Student: The target is the Microcin J25-processing protein McjB C-terminal domain-containing protein from Actinomycetes.

Target sequence: MNRPLDAARPRLSPRRRLPARTAVAAACLLARLSPRHLRAVLSLLRRGARPATHDQALAARRDVTATSTLCAGRYCLQRSLAVVLLCRLRGTWPAWCTGVRMPPFAAHAWVEVDGRPVGEPEDVATYHVLITVPPK

Starting nanobody, numbered sequentially along the chain: QVQLVESGGGLVRPGGSLRLSCAASGSIADFEQVGWYRQAPGKQRELVARILISGIIDYADSVKGRFTISRDNAKNAVYLQMNSLKPEDTAVYYCNAENFFRREGDYWGQGTQVTVSS

Predicted complex (target, then binder):
Amino acid sequence: MNRPLDAARPRLSPRRRLPARTAVAAACLLARLSPRHLRAVLSLLRRGARPATHDQALAARRDVTATSTLCAGRYCLQRSLAVVLLCRLRGTWPAWCTGVRMPPFAAHAWVEVDGRPVGEPEDVATYHVLITVPPK
Amino acid sequence: QVQLVESGGGLVRPGGSLRLSCAASGSIADFEQVGWYRQAPGKQRELVARILISGIIDYADSVKGRFTISRDNAKNAVYLQMNSLKPEDTAVYYCNAENFFRREGDYWGQGTQVTVSS
Repeated sequence: MNRPLDAARPRLSPRRRLPARTAVAAACLLARLSPRHLRAVLSLLRRGARPATHDQALAARRDVTATSTLCAGRYCLQRSLAVVLLCRLRGTWPAWCTGVRMPPFAAHAWVEVDGRPVGEPEDVATYHVLITVPPK
Repeated sequence: QVQLVESGGGLVRPGGSLRLSCAASGSIADFEQVGWYRQAPGKQRELVARILISGIIDYADSVKGRFTISRDNAKNAVYLQMNSLKPEDTAVYYCNAENFFRREGDYWGQGTQVTVSS
């Protein structure tokens, strides 16, 4: 295998694929909630979870992106929620965040560990956080 | 669902003031943004002022120092105090409440005309 692209790699096993698909499905439902309700539900789901490491959050993110078709315009919210939910199934919690950049205006959703966005471009660290549900 | 209704527009001379009000039919406290946009004839709708759910307020450069946005969550209202009005401020002004990540999260009023003319 001399190709650098992930597309050339083996697909996820059923053991990894099913929980990731479940997390994506649940994330799509949660994405319908108002910001207040979403914060409340995530705060409840966080209970009992240990703080995630960066590697744990990144592994969850990779599993989510390997099993999910991208949706234009709503992908980052659903992706960030799926990553958090998959981490929770694995006993951990990264910080879930939404935020904005100005100027120019842009809104984004992501997960962080120790204040560092996971699997995101460097400029996400400069966003003003609007909503967060951190570990513990 | 929330309905937004603007009021307070009208005709005013340059240098004058107007106060716009936006009444919401329900709670606006849970929106990621509430704000005011305007559209002049032949131009695209542009941001005037917004309040983010974090409390940060963002003004268009053309109105900084002259306009002040505020909100009253108990009354489900958003206000725009417009001072030192210029002919360039002539537009239809729209109240907005928005959630950035949801397709059905954007609500707009019908607009109120502001005309600044001698």

All structures and binding outcomes here are computed predictions, not measurements.

What happens with N99S and F100Y in the binder's CDR3?

Tutor: The design ranks far lower than its parent, the starting nanobody. In the parent, binder N99 rests against target P35, and binder F100 sits among target V100, F105, A107 and L130. Tyrosine's hydroxyl may be unwelcome in that hydrophobic patch, but the variant has no reliable pose, and neither replacement is tested alone.

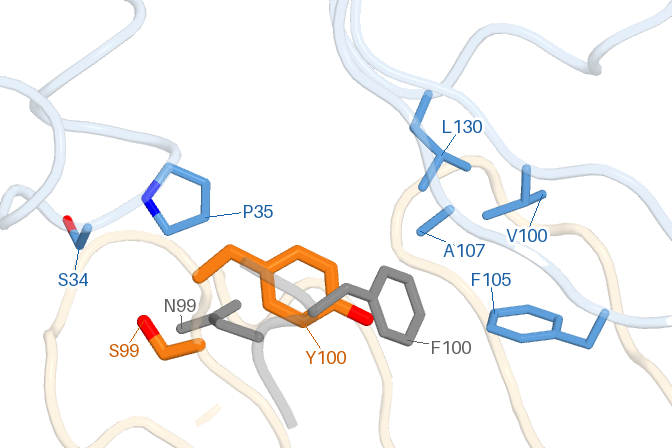
N99S and F100Y laid onto the parent's pose, with old side chains gray, new ones orange and target residues, including P35, V100 and F105, blue. The close-ups each come from a single predicted structure, whose polar contacts are dashed; the text counts only contacts that most of the models share.

Student: What about D30E in CDR1 with F100Y?

Tutor: This also ranks far lower. The parent's D30 hydrogen-bonds to target S34 and the backbone of R36, a geometry that the longer glutamate might disturb. F100Y recurs, which makes it a suspect too, but the placement is too uncertain to show new contacts.

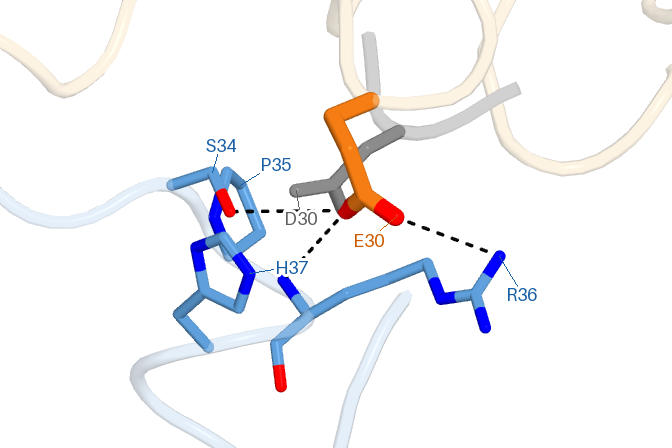
D30E beside target S34, P35, R36 and H37.

Student: And D30E with L52K in CDR2?

Tutor: Again the design ranks far below the parent, with no dependable pose. Binder L52 normally lies against target L130, so lysine would bring a charge to a nonpolar contact. That could be costly, though D30E may contribute.

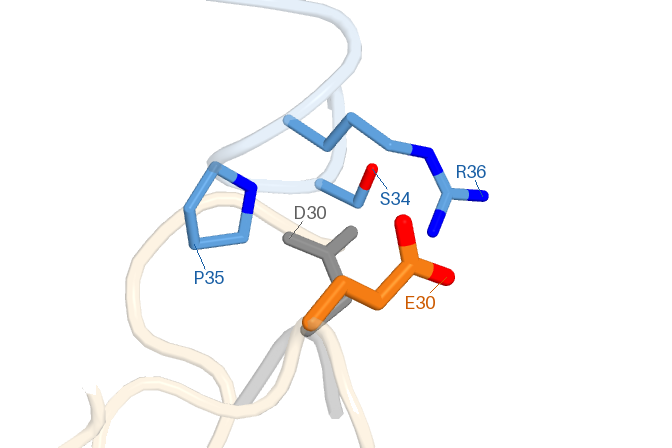
D30E laid onto the parent's pose, near target S34, P35 and R36.

Student: How do I53V and S54F in CDR2 fare?

Tutor: They rank far lower. Both original residues touch target L130, and binder S54 hydrogen-bonds to target H128. Valine shortens one side chain, while phenylalanine swaps a small hydroxyl-bearing one for a bulky ring. Lost bonding or crowding is plausible, but there is no trustworthy pose to check.

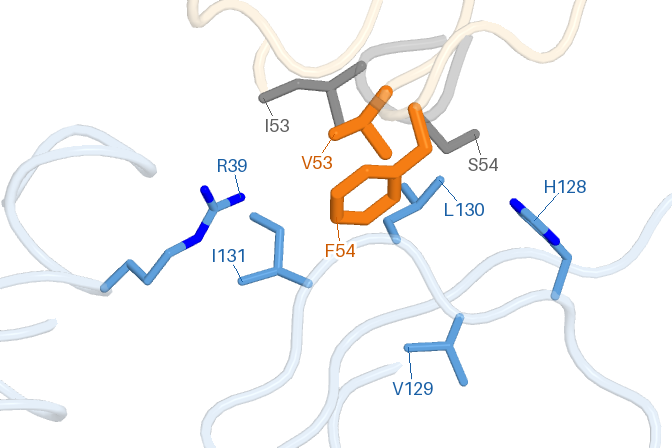
I53V and S54F laid onto the parent's pose, near target H128, V129 and L130.

Student: What do E32D in CDR1 and R102Q in CDR3 do?

Tutor: This design ranks higher and becomes the parent. Binder Q102 keeps arginine's hydrogen bonds to the backbone of target R32 and L33, which need no positive charge. Binder E32 leans on target P35, whereas the shorter D32 only grazes P35 and I131. Binder D30 also loses its hydrogen bonds and its contact with target P35, so the contacts do not explain the gain.

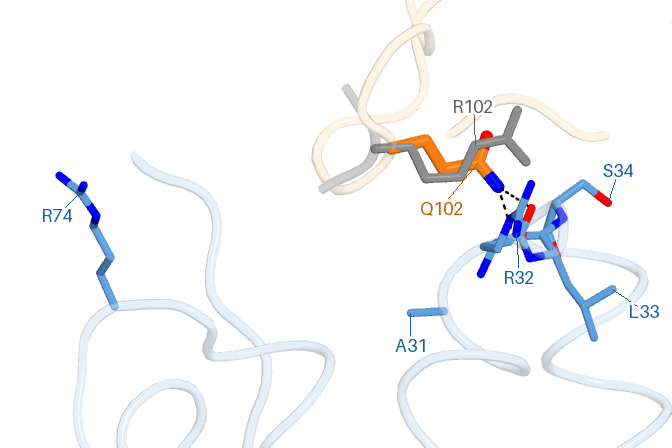
R102Q beside target A31, R32, L33 and S34.

Student: What about F100V and Q102D in that parent?

Tutor: The ranking falls far lower, and the binder has no clear placement. Valine may be too short to cover the patch around target F105 and L130 as phenylalanine does. Aspartate, unlike glutamine, cannot donate side-chain hydrogen bonds to the target backbone at R32 and L33. Either could matter.

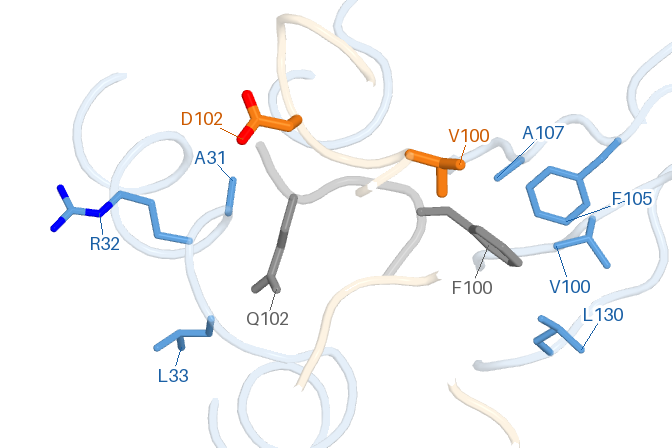
Binder F100V and Q102D with target R32, L33, F105 and L130.

Student: And L52F with S54N in CDR2?

Tutor: The pair ranks higher and is carried forward. Where leucine reaches only target L130, binder F52 also meets target V100, M102 and F105, suggesting that the ring covers this hydrophobic surface better. Binder N54 keeps serine's contact with target L130 and adds a hydrogen bond to the backbone of V129, although binder I53 loses touch with L130. Either replacement could supply the gain.

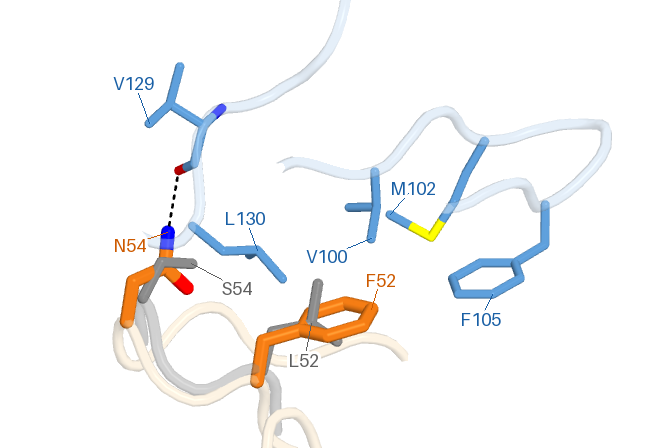
L52F and S54N with target V100, M102, F105, V129 and L130.

Student: How about F100W and R103Y in CDR3?

Tutor: That design ranks far lower. Tryptophan touches the same target residues as phenylalanine, but neighboring binder F101 loses target A109. Binder R103 brushes target Y75, while Y103 finds no consistent partner. The larger ring at 100 might shift the loop, though these modest changes hardly explain so large a drop.

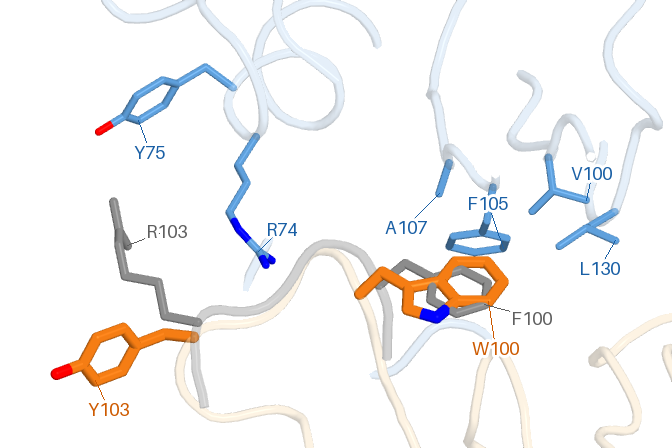
Binder F100W and R103Y with target Y75, V100, F105 and A107.

Student: What comes of N99I with Q102R?

Tutor: It ranks about level, so the parent stays. Isoleucine rests on target P35 as asparagine does, and arginine bonds to the same target backbone at R32 and L33 as glutamine. Both can donate hydrogen bonds, which may be what binder position 102 needs.

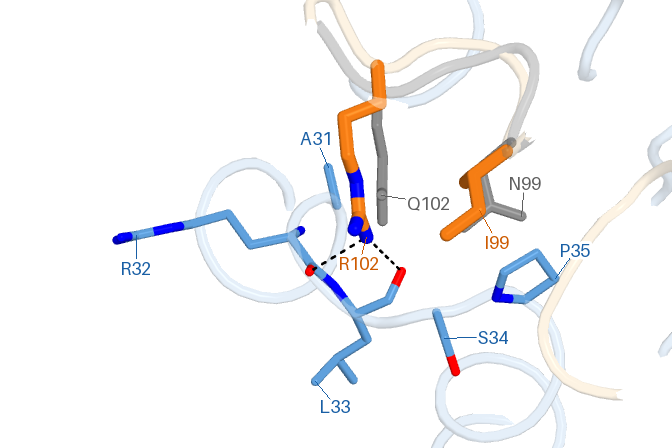
N99I and Q102R beside target R32, L33, S34 and P35.

Student: And A29L in CDR1 with F100L?

Tutor: The ranking is essentially unchanged, and neither is kept. Binder L29 settles against target R36, which alanine only skims. Binder L100 holds target F105 and A107 but loses target V100 and L130, while binder Q102 gains a hydrogen bond to the backbone of target A31. Leucine seems tolerable here, though gains may be masking a loss.

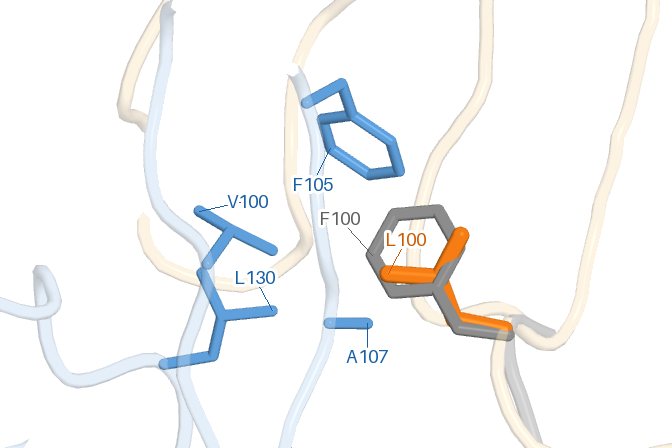
Binder F100L among target V100, F105, A107 and L130.

Student: What happens with S27P in CDR1 and F101R in CDR3?

Tutor: They rank far lower, leaving the pose uncertain. The parent's F101 nestles among target C76, L77, T98, A107, H108 and A109, a site that probably suits a nonpolar ring better than charged arginine. Binder S27 has only a glancing contact with target R36, but proline could reshape its loop.

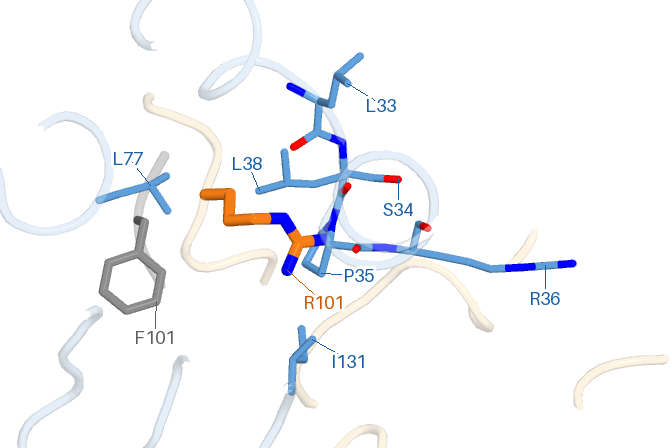
F101R laid onto the parent's pose, with target L33, P35, L38 and L77.

Student: How do I56L in CDR2 and N99R do?

Tutor: Together they rank higher, giving a new parent. Binder L56 lies against target H128, whereas I56 has no stable contact in the previous parent. Binder R99 keeps target P35 and extends to S34. The added packing may outweigh binder F101 losing target A109, but the credit cannot be divided.

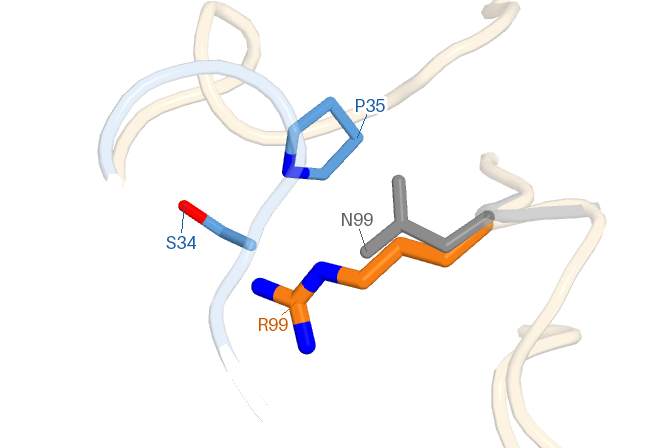
N99R beside target S34 and P35.

Student: What about F52H with F101T?

Tutor: This ranks far lower, and no convincing pose emerges. Histidine puts a more polar ring where binder F52 covers target V100, M102, F105 and L130. Threonine removes the ring that binder F101 sets against target C76, L77 and their neighbors. Both plausibly sacrifice hydrophobic packing.

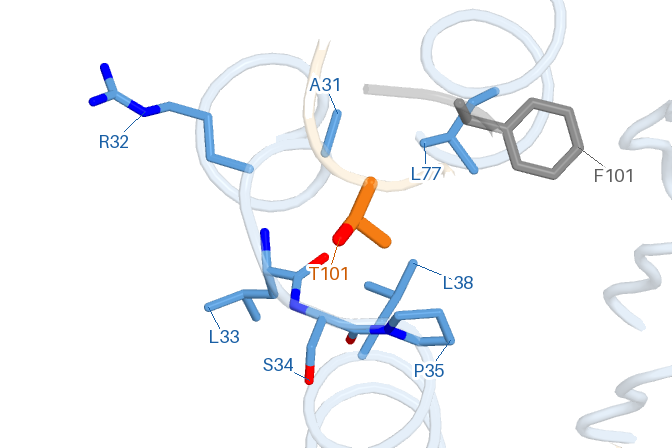
F101T laid onto the parent's pose, with target L33, P35, L38 and L77.

Student: And I53L with F101Y?

Tutor: The design ranks lower than the parent. Binder Y101 keeps most of phenylalanine's contacts and hydrogen-bonds to the backbone of target H108, but loses target T98. Binder L53 retains target I131 and adds P35, which binder D32 loses. The new bond may not repay the cost of burying a hydroxyl, though I53L could also be responsible.

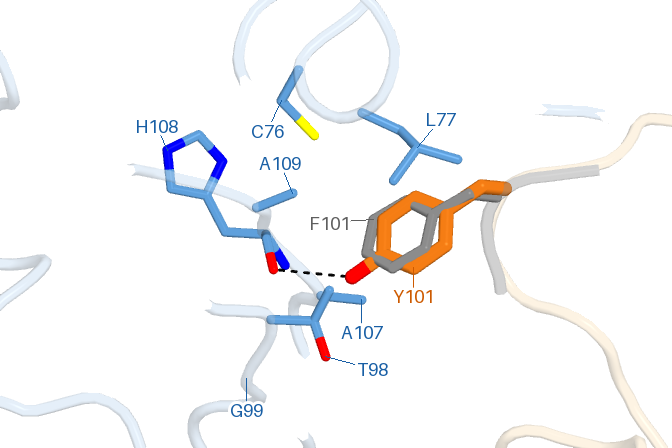
F101Y among target C76, L77, T98, A107 and H108.

Student: What do D32S and R99I do?

Tutor: They rank far lower. Binder S32 only grazes target P35, where aspartate sits against it, and binder I99 keeps target S34 but loses P35. Binder F100 trades target V100 and F105 for P35, binder D30 trades target S34 for R36, and binder L56 gains target M102. This suggests an unfavorable shift across the interface. Isoleucine at 99 is tolerated in an earlier pairing, so it cannot simply take the blame.

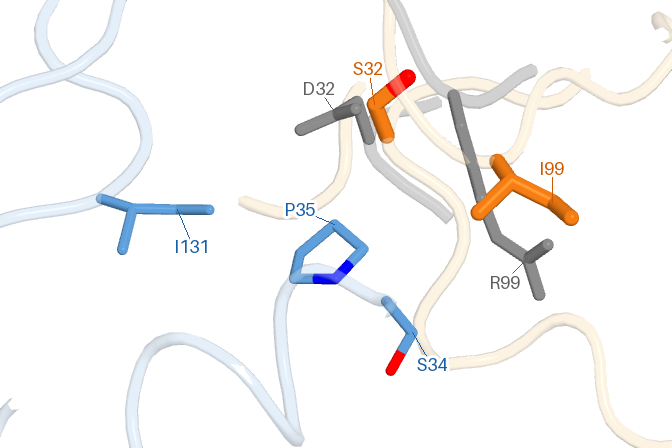
D32S and R99I with target S34, P35 and I131.

Student: Which design is best overall?

Tutor: The one carrying E32D, L52F, S54N, I56L, N99R and R102Q. It ranks far higher than the start and has a confidently predicted interface.

Its sequence: QVQLVESGGGLVRPGGSLRLSCAASGSIADFDQVGWYRQAPGKQRELVARIFINGLIDYADSVKGRFTISRDNAKNAVYLQMNSLKPEDTAVYYCNAERFFQREGDYWGQGTQVTVSS

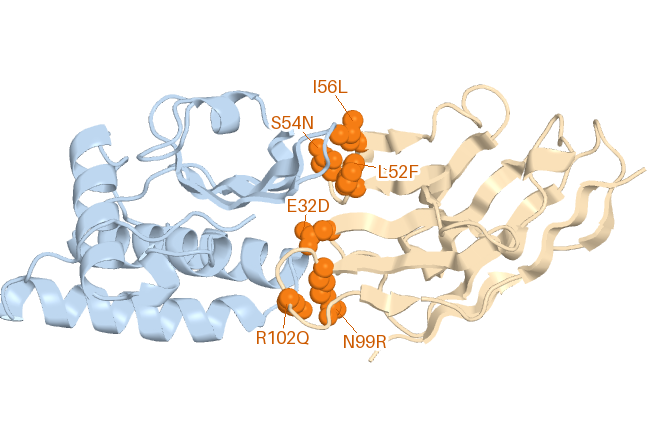
The whole final complex, with the target pale blue, the binder pale orange and side chains that differ from the start as orange spheres.

Student: So what does this target want from a binder?

Tutor: The predictions favor a hydrophobic center built from three binder phenylalanines. F52 covers target V100, M102, F105 and L130; F100 meets target V100, F105 and A107; and F101 fits among target C76, L77, T98, A107 and H108.

Around them, they favor side chains that hydrogen-bond to the target's backbone: binder N54 to target V129, and glutamine or arginine at binder 102 to target R32 and L33. At the edges, binder D32 and R99 lie against target P35, binder D30 forms a salt bridge with target R36, and the aliphatic binder residues I53 and L56 meet target I131 and H128 respectively.

The predictions disfavor designs with lysine or histidine at binder 52, tyrosine, tryptophan or valine at 100, any tested replacement at 101, glutamate at 30, phenylalanine at 54 or aspartate at 102, as well as the design that loosens the hold of 32 and 99 on target P35. Because the replacements all come in pairs, each single-position preference remains an inference.